# Tuning a nanobody against an isochorismatase-like protein

The target is a bacterial protein containing an isochorismatase-like domain. The site is a largely helical surface with adjoining loops, where hydrophobic side chains lie among polar and charged ones. The binder is a 118-residue nanobody.

Target sequence: MDDFSKTASILIGFQNNYFLPKGILYDEVEESSKITGVGENTLYLLTFCAEQFALVINTPIHFTQNYSELKNPIGILKVIAVGAFKAGSYGAQTIKQLDLFSNIIEVVFGKRSLNAFTHIGLAENIKKHATTNIILAGTVSSICIDSTVRTAVALGSNATILSDCTPRRTPFEQAFYREKVSLLYARVCQSNTFIKYWRDHE

Starting nanobody: EVQLVESGGGVVQPGRSLRLSCAASGFTISNSWMHWVRQAPGKGLEWIGNIQTDGKTAYNPSLKSLVTISRDDSTNTLYLQMNSLRAEDTAIYYCARVDVSFGFDEYWGKGTLVTVSS

Modelled complex:
């Protein structure tokens, strides 16, 4: 049984590069976000967290101006290195909609890779709060979410991925990860199911 | 175009009640989630609560016993009722239509100042 007093929601990639039309990575998540209602589902989750004073940790992706963290970028990292998530850029800013919940959101800056634990203080923050359960929302399920969750589980956390708060690149990618991959190491459920589970076990 | 105009602020004594209004134009408020947020001098934004499209409300737990959010669909107006006001309730109060969705429409009023002092 989960100890919800030791639970944190970890937000990844809720930034202008993913969610505004001019964002470099907007096309990665647009279709799935509209179809699943990611925005509304995330708003519902954040409202619930605010009602509970439940911990929310925002882990915005930031790279240095010269991308010195990326030694030999390939794939998506090479695309990122052309200008995505550069520190100080508009695209690296967290979406303004999170500002209304700023009283419950802690920011752990400087996610410098496909993994929220790399080169930042997320592990220290989790230890500071004695967090044993993590809830993941954000972009994108097969990349940053998958990498971050596997690290969290390896470090001893229980993990839940909110499938309706984690947009995908394609329907195949979504179904494959949801049905065949993520459940091997984490719970996968919709936000309303998880909130009901939380309320039933408070 | 979309506008939100807060009113009802002013100077009030501790222990009194106050009702703030937010008149909306350019959209129907019952079709959106509507929020109240405040900012005390020198502090960050504090979420007070919201009213959802189905009429359900959610509140900041530290304020839940002191505030009530409602709306009047016939006048397209959002309300914040505040009771037992304290000096720490001194702040600029904003209403907002804010969605966490793509193509974001984010509309905030200019705010109304509430000062709680003897």
């Amino acid at each position: 049984m989960d100890d919800f007093s030791k639970t944190a929601s970890i937000l990844i990639g809720f930034q202008n590069n993913y969610f505004l039309p001019k964002g470099i990575l907007y096309d990665e998540v647009e279709e799935s976000s509209k179809i699943t209602g990611v925005g509304e589902n995330t708003l519902y989750l954040l409202t619930f967290c605010a009602e509970q004073f439940a911990l929310v940790i925002n882990t915005p992706i930031h790279f240095t101006q010269n991308y010195s963290e990326l030694k030999n970028p390939i794939g998506i990292l090479k695309v990122i290195a052309v200008g995505a998530f550069k520190a100080g850029s508009y695209g690296a800013q967290t979406i303004k909609q999170l500002d209304l919940f700023s009283n419950i959101i802690e920011v752990v800056f400087g996610k410098r890779s496909l993994n929220a634990f790399t080169h930042i203080g997320l592990a220290e923050n989790i230890k500071k709060h004695a967090t044993t359960n993590i809830i993941l929302a954000g972009t994108v399920s097969s990349i940053c979410i998958d990498s971050t969750v596997r690290t969290a589980v390896a470090l001893g956390s229980n993990a839940t991925i909110l499938s309706d708060c984690t947009p995908r690149r394609t329907p195949f990618e979504q179904a494959f990860y949801r049905e065949k991959v993520s459940l091997l190491y984490a719970r996968v459920c919709q936000s309303n199911t998880f909130i009901k589970y939380w309320r039933d076990h408070e | 175009e979309v506008q939100l105009v807060e009113s009802g602020g002013g100077v009030v004594q501790p222990g009194r009640s106050l009702r703030l209004s937010c008149a909306a134009s350019g959209f129907t408020i019952s079709n959106s989630w509507m929020h109240w947020v405040r900012q005390a001098p020198g502090k960050g934004l504090e979420w007070i609560g919201n009213i959802q499209t189905d009429g359900k409300t959610a509140y900041n737990p530290s304020l839940k016993s002191l505030v009530t959010i409602s709306r009047d669909d016939s006048t397209n107006t959002l309300y914040l009722q505040m009771n037992s006001l304290r000096a720490e309730d001194t702040a600029i109060y904003y209403c907002a239509r804010v969605d966490v969705s793509f193509g974001f429409d984010e509309y905030w009023g200019k705010g109304t100042l509430v000062t709680v002092s003897s």

All structures and binding effects here are computed rather than measured, so they may be mistaken. Residues are numbered sequentially along each chain, not by an antibody scheme. Each design is built on the current lead and compared with it, beginning with the starting nanobody.

## Design 1: V100P and F104W

Together, V100P and F104W in CDR3 push predicted binding upward. V100 rests against target L43, while proline also reaches G39 and E40 and makes a backbone hydrogen bond with E40.

At binder position 104, tryptophan keeps phenylalanine's contacts with target F19, I95 and Q97, trades L20 for G39, T42 and L43, and hydrogen-bonds to Q97 through its backbone. The larger ring may fill this mostly hydrophobic patch better, although the two mutations cannot be separated here. This design becomes the current lead.

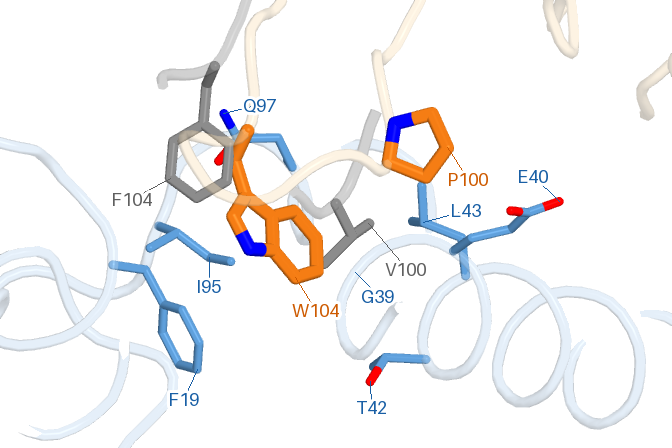
F104W and V100P, with old side chains gray, new ones orange, and target F19, G39, E40, T42, L43, I95 and Q97 blue. Here and below, any dashes link polar atoms that lie close in one sampled model; the description keeps to bonds found in a majority of the models.

## Design 2: K56R

K56R in the binder's CDR2 is expected to leave affinity about the same. Lysine has no stable target contact, and arginine only comes near the similarly charged target R199. Elsewhere, binder S62 picks up target F53 without evident benefit. The lead keeps K56.

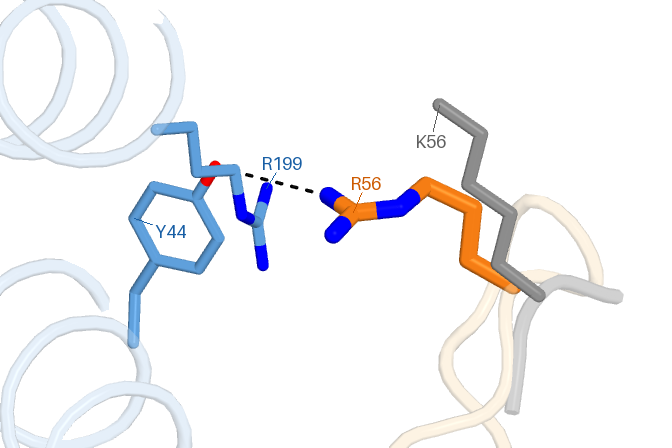
K56R with target Y44 and R199.

## Design 3: N50Q and A58R

The variant with N50Q and A58R in CDR2 is predicted to lose a great deal of affinity. Glutamine preserves asparagine's hydrogen bond to target T47 and also packs against it. A58 touches target E51, whereas arginine forms a salt bridge with E51, touches T47 and approaches the positive R199.

Repulsion, or crowding by two longer side chains, may outweigh the new salt bridge. Neither mutation is kept.

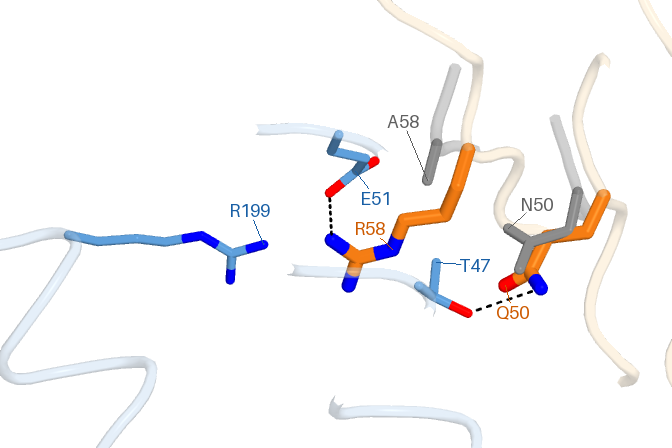
A58R and N50Q with target T47, E51 and R199.

## Design 4: Y59N

The modelled effect of Y59N is reduced target engagement. Both side chains at this CDR2 position only graze target E51, so the contacts do not explain the loss. The lead is unchanged.

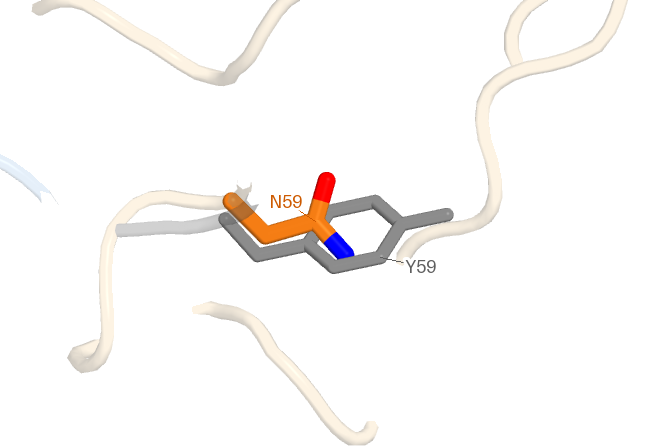
Y59N, with no target residue near enough to draw.

## Design 5: V98W

For the binder carrying V98W, computed association is favored over the current lead. Valine in CDR3 touches target L43, Q97 and L100, and tryptophan extends that reach to L46 and F101. It probably fills hydrophobic space that valine leaves empty.

Elsewhere, binder V37 meets target L100 and binder E106 hydrogen-bonds to the target Q97 backbone, while binder P100 loses its backbone bond to E40. V98W joins the lead.

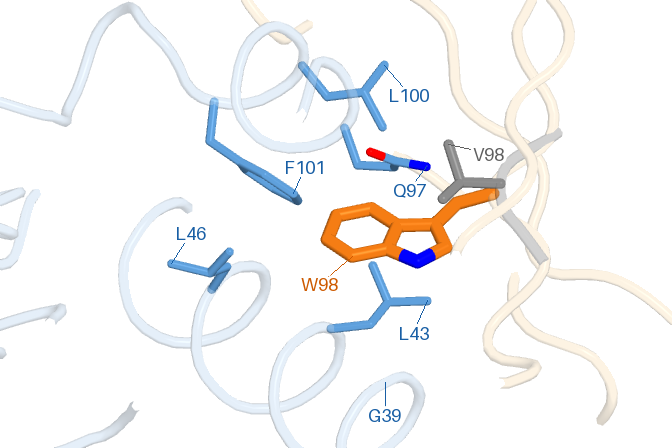
V98W with target G39, L43, L46, Q97, L100 and F101.

## Design 6: T53S

Basically, T53S leaves predicted binding where it is. Neither residue at this CDR2 position holds a lasting target contact, so the missing methyl group probably matters little. Binder P100 gains contact with target L43, but the lead retains T53.

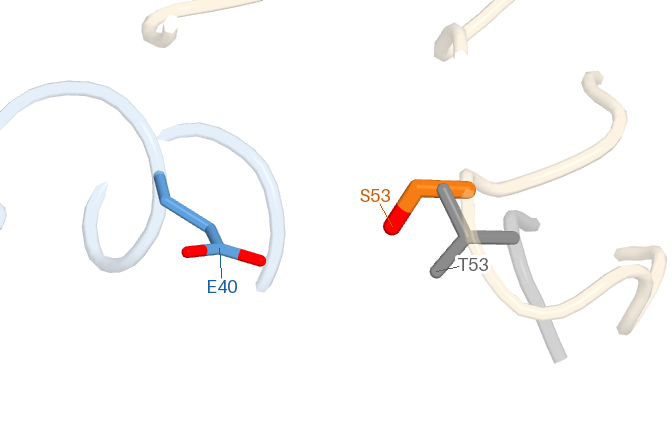
T53S with target E40.

## Design 7: P100R and F102M

P100R and F102M in the binder's CDR3 are expected to lower affinity. Arginine keeps proline's contact with target E40 and adds a salt bridge. F102 lies against target F19, Y26, V29, E30 and S33, while methionine finds no consistent partner.

The salt bridge may not make up for that lost packing, but either mutation could be responsible. Both are dropped.

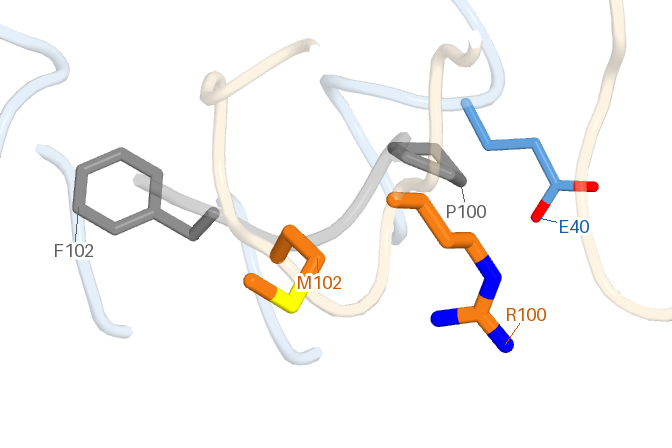
F102M and P100R with target E40, the old binder overlaid on the new pose.

## Design 8: W33L and G103A

The W33L and G103A variant is predicted to lose affinity sharply. In the lead, W33 in CDR1 covers target L43, Y44 and T47, and G103 in CDR3 skims target F19, L20, P21 and Y26.

The variant cannot be placed reliably on the target, so its contacts are unknown. Losing the broad tryptophan ring is one plausible cause, and losing glycine's flexibility is another. The lead stands.

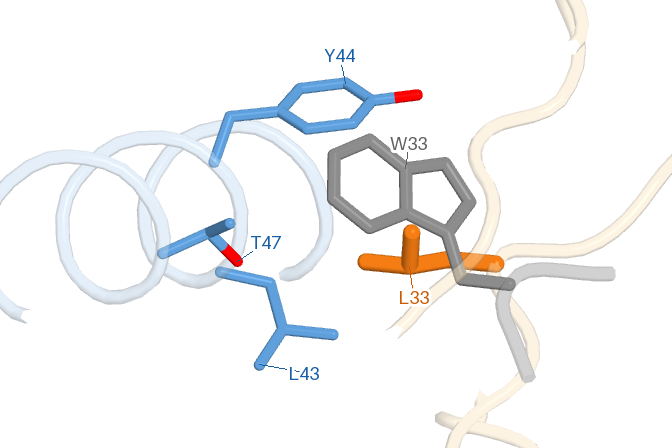
W33L with target L43, Y44 and T47.

## Design 9: F102E and E106L

The computed effect of F102E with E106L, both in CDR3, is improved target engagement. Glutamate at 102 gives up all of phenylalanine's packing. E106 touches target Q97 and bonds to its backbone, whereas leucine packs against target K96, Q97 and L100. Binder V37 loses its contact with L100.

Leucine plausibly suits target L100 and the hydrocarbon portions of K96 and Q97, though neither mutation is tested alone. The F102 contacts appear dispensable in this combination. Both mutations enter the lead.

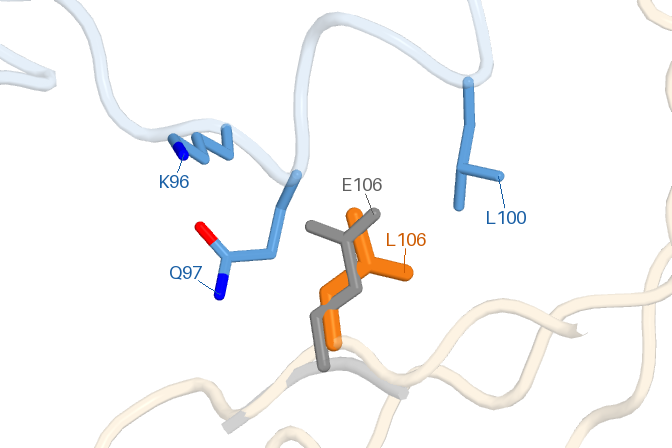
E106L with target K96, Q97 and L100.

## Design 10: W33I and L106H

With W33I and L106H, modelled association is strongly disfavored relative to the current lead. Isoleucine holds target L43 and Y44 but misses T47. Histidine keeps target K96 and Q97 and hydrogen-bonds to Q97, but leaves L100, which binder V37 now touches.

A new polar bond seems poor compensation for reduced packing at both positions. Neither mutation is carried forward.

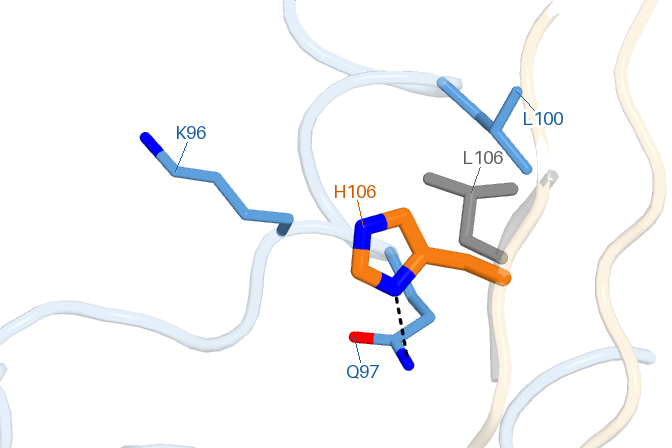
L106H with target K96, Q97 and L100.

## Design 11: Y59H and P100S

Y59H and P100S together push predicted binding neither up nor down. Histidine, like tyrosine, only brushes target E51. Serine keeps proline's contact with target E40 but loses G39.

Set beside Y59N, this hints that an aromatic ring at 59 helps support the nanobody's own structure. The lead stays as it is.

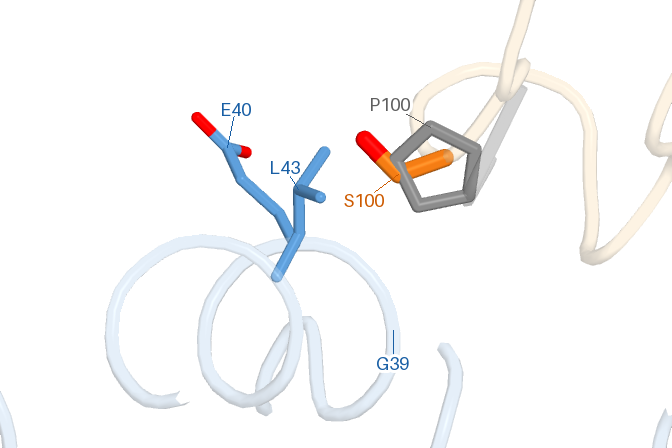
P100S with target G39, E40 and L43.

## Design 12: W33S and W104Y

W33S and W104Y in the binder are expected to lower affinity greatly. Serine hardly reaches target L43 and loses Y44 and T47, and binder N50 loses its hydrogen bond to T47.

Tyrosine retains target F19, G39 and Q97 and adds a hydrogen bond to the G39 backbone, but gives up F14, V38 and I95. Reduced hydrophobic coverage at either position could account for the drop. Both tryptophans stay.

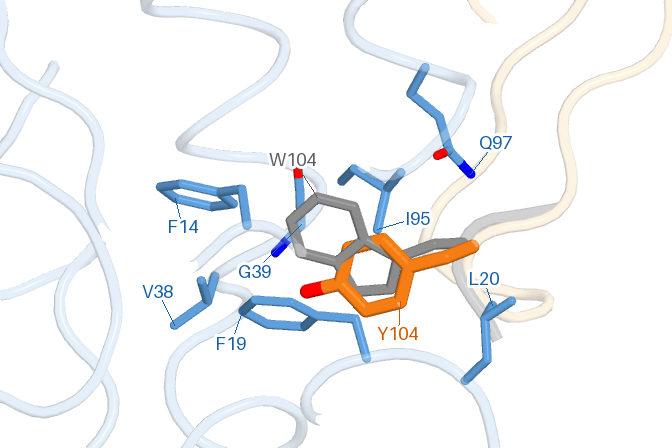
W104Y with target F14, F19, L20, V38, G39, I95 and Q97.

## Design 13: W98L and W104N

The W98L and W104N variant is predicted to lose affinity. Leucine touches target L43, Q97 and L100 but, like the original valine, falls short of L46 and F101. Asparagine reduces W104's broad footprint to a glancing contact with target Q97.

Both replacements seem too small for these hydrophobic surfaces, and asparagine is also polar. Neither is adopted.

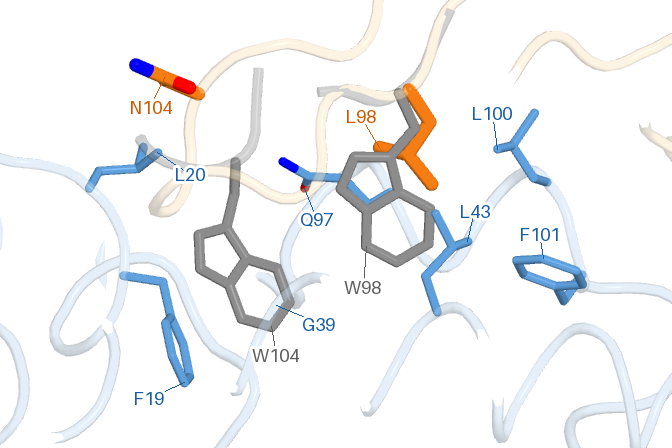
W104N and W98L with target F19, L20, G39, L43, Q97, L100 and F101.

## Design 14: P100V

Modelled target engagement with P100V is comparable to the current lead. Valine and proline both rest on target G39 and E40, although binder W104 loses its packing against Q97.

Restoring the starting residue has no clear cost, which suggests that F104W drives the gain in design 1, though the surrounding loop has since changed. The lead keeps proline.

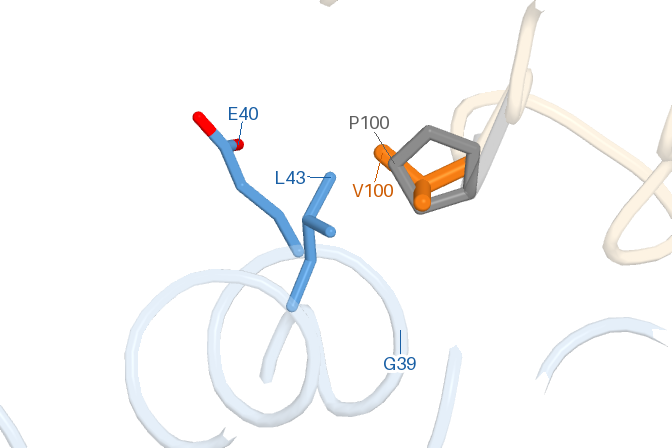
P100V with target G39, E40 and L43.

## Design 15: H35W and G103H

For the binder carrying H35W and G103H, predicted association is heavily disfavored. In CDR1, tryptophan adds target F101 to H35's contact with L100. At 103, faint contacts with target F19 and L20 give way to an equally faint one with K34.

Neighbors shift too: binder W33 trades target T47 for packing and a hydrogen bond with E40, binder L45 loses D99, and binder W47 loses F101. The added bulk may disturb an already close fit. The lead is retained.

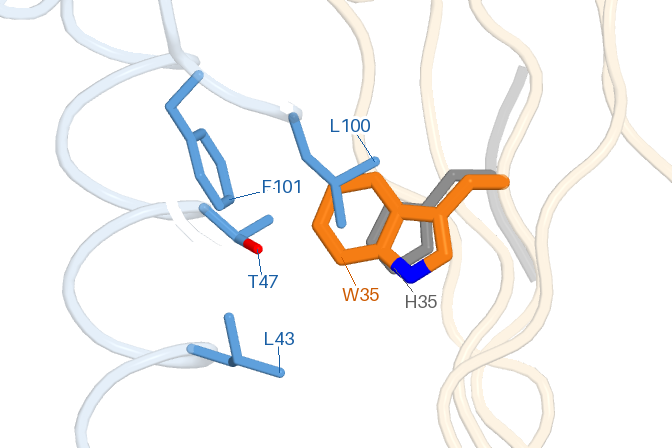
H35W with target L43, T47, L100 and F101.

## Design 16: A96K and L106Q

A96K and L106Q in CDR3 push computed binding steeply downward. Lysine presses on target L100, which alanine scarcely reaches. Glutamine keeps target K96 and Q97 but loses L100. In the binder's framework, N60 loses target F53 and W108 loses target L100.

Charged and polar groups probably suit the surroundings of this leucine poorly, though their separate effects are unknown. Neither mutation is kept.

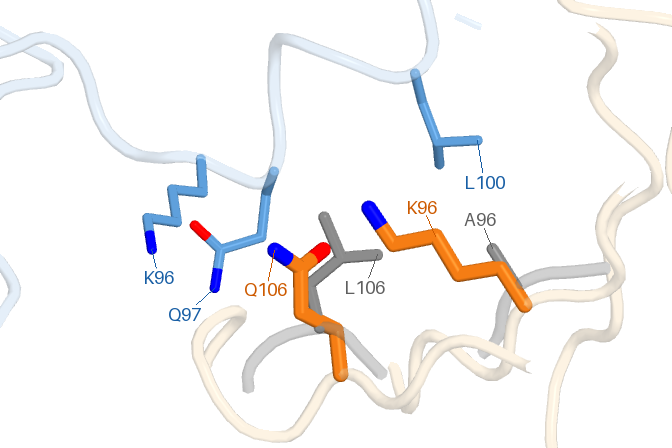
L106Q and A96K with target K96, Q97 and L100.

## The resulting nanobody

Design 9 is the best overall, carrying V98W, V100P, F102E, F104W and E106L. It is predicted to bind far better than the starting nanobody, and its interface is modelled with confidence.

Final sequence: EVQLVESGGGVVQPGRSLRLSCAASGFTISNSWMHWVRQAPGKGLEWIGNIQTDGKTAYNPSLKSLVTISRDDSTNTLYLQMNSLRAEDTAIYYCARWDPSEGWDLYWGKGTLVTVSS

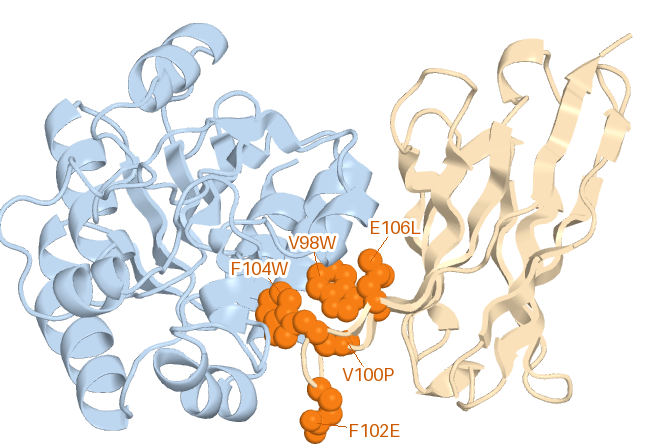
The final complex, with the target pale blue, the binder pale orange and side chains that differ from the start as orange spheres.

## What this target wants from a binder

The predictions favor broad hydrophobic packing. Binder W98 reaches target L43, L46, L100 and F101, and binder W104 covers target F14, F19, V38 and I95. Binder W33 spans target L43, Y44 and T47, while the nonpolar binder L106 lies against target K96, Q97 and L100. The evidence is cleanest for W98, since the other three change only in pairs.

Binder H35, N50 and A58 and framework residues L45, W47, N60, P61 and W108 complete the interface, and the predictions favor leaving their fit undisturbed. There is more freedom at binder position 100, which accepts proline, valine or serine, and conservative changes at 53 and 56 appear neutral. Position 102 need not touch the target, while 59 seems to prefer a ring.

The predictions disfavor designs that shrink the interface tryptophans, enlarge binder positions 35 and 103 or 50 and 58, or place polar side chains beside target L100. They favor preserving close packing over trading it for an extra salt bridge or hydrogen bond.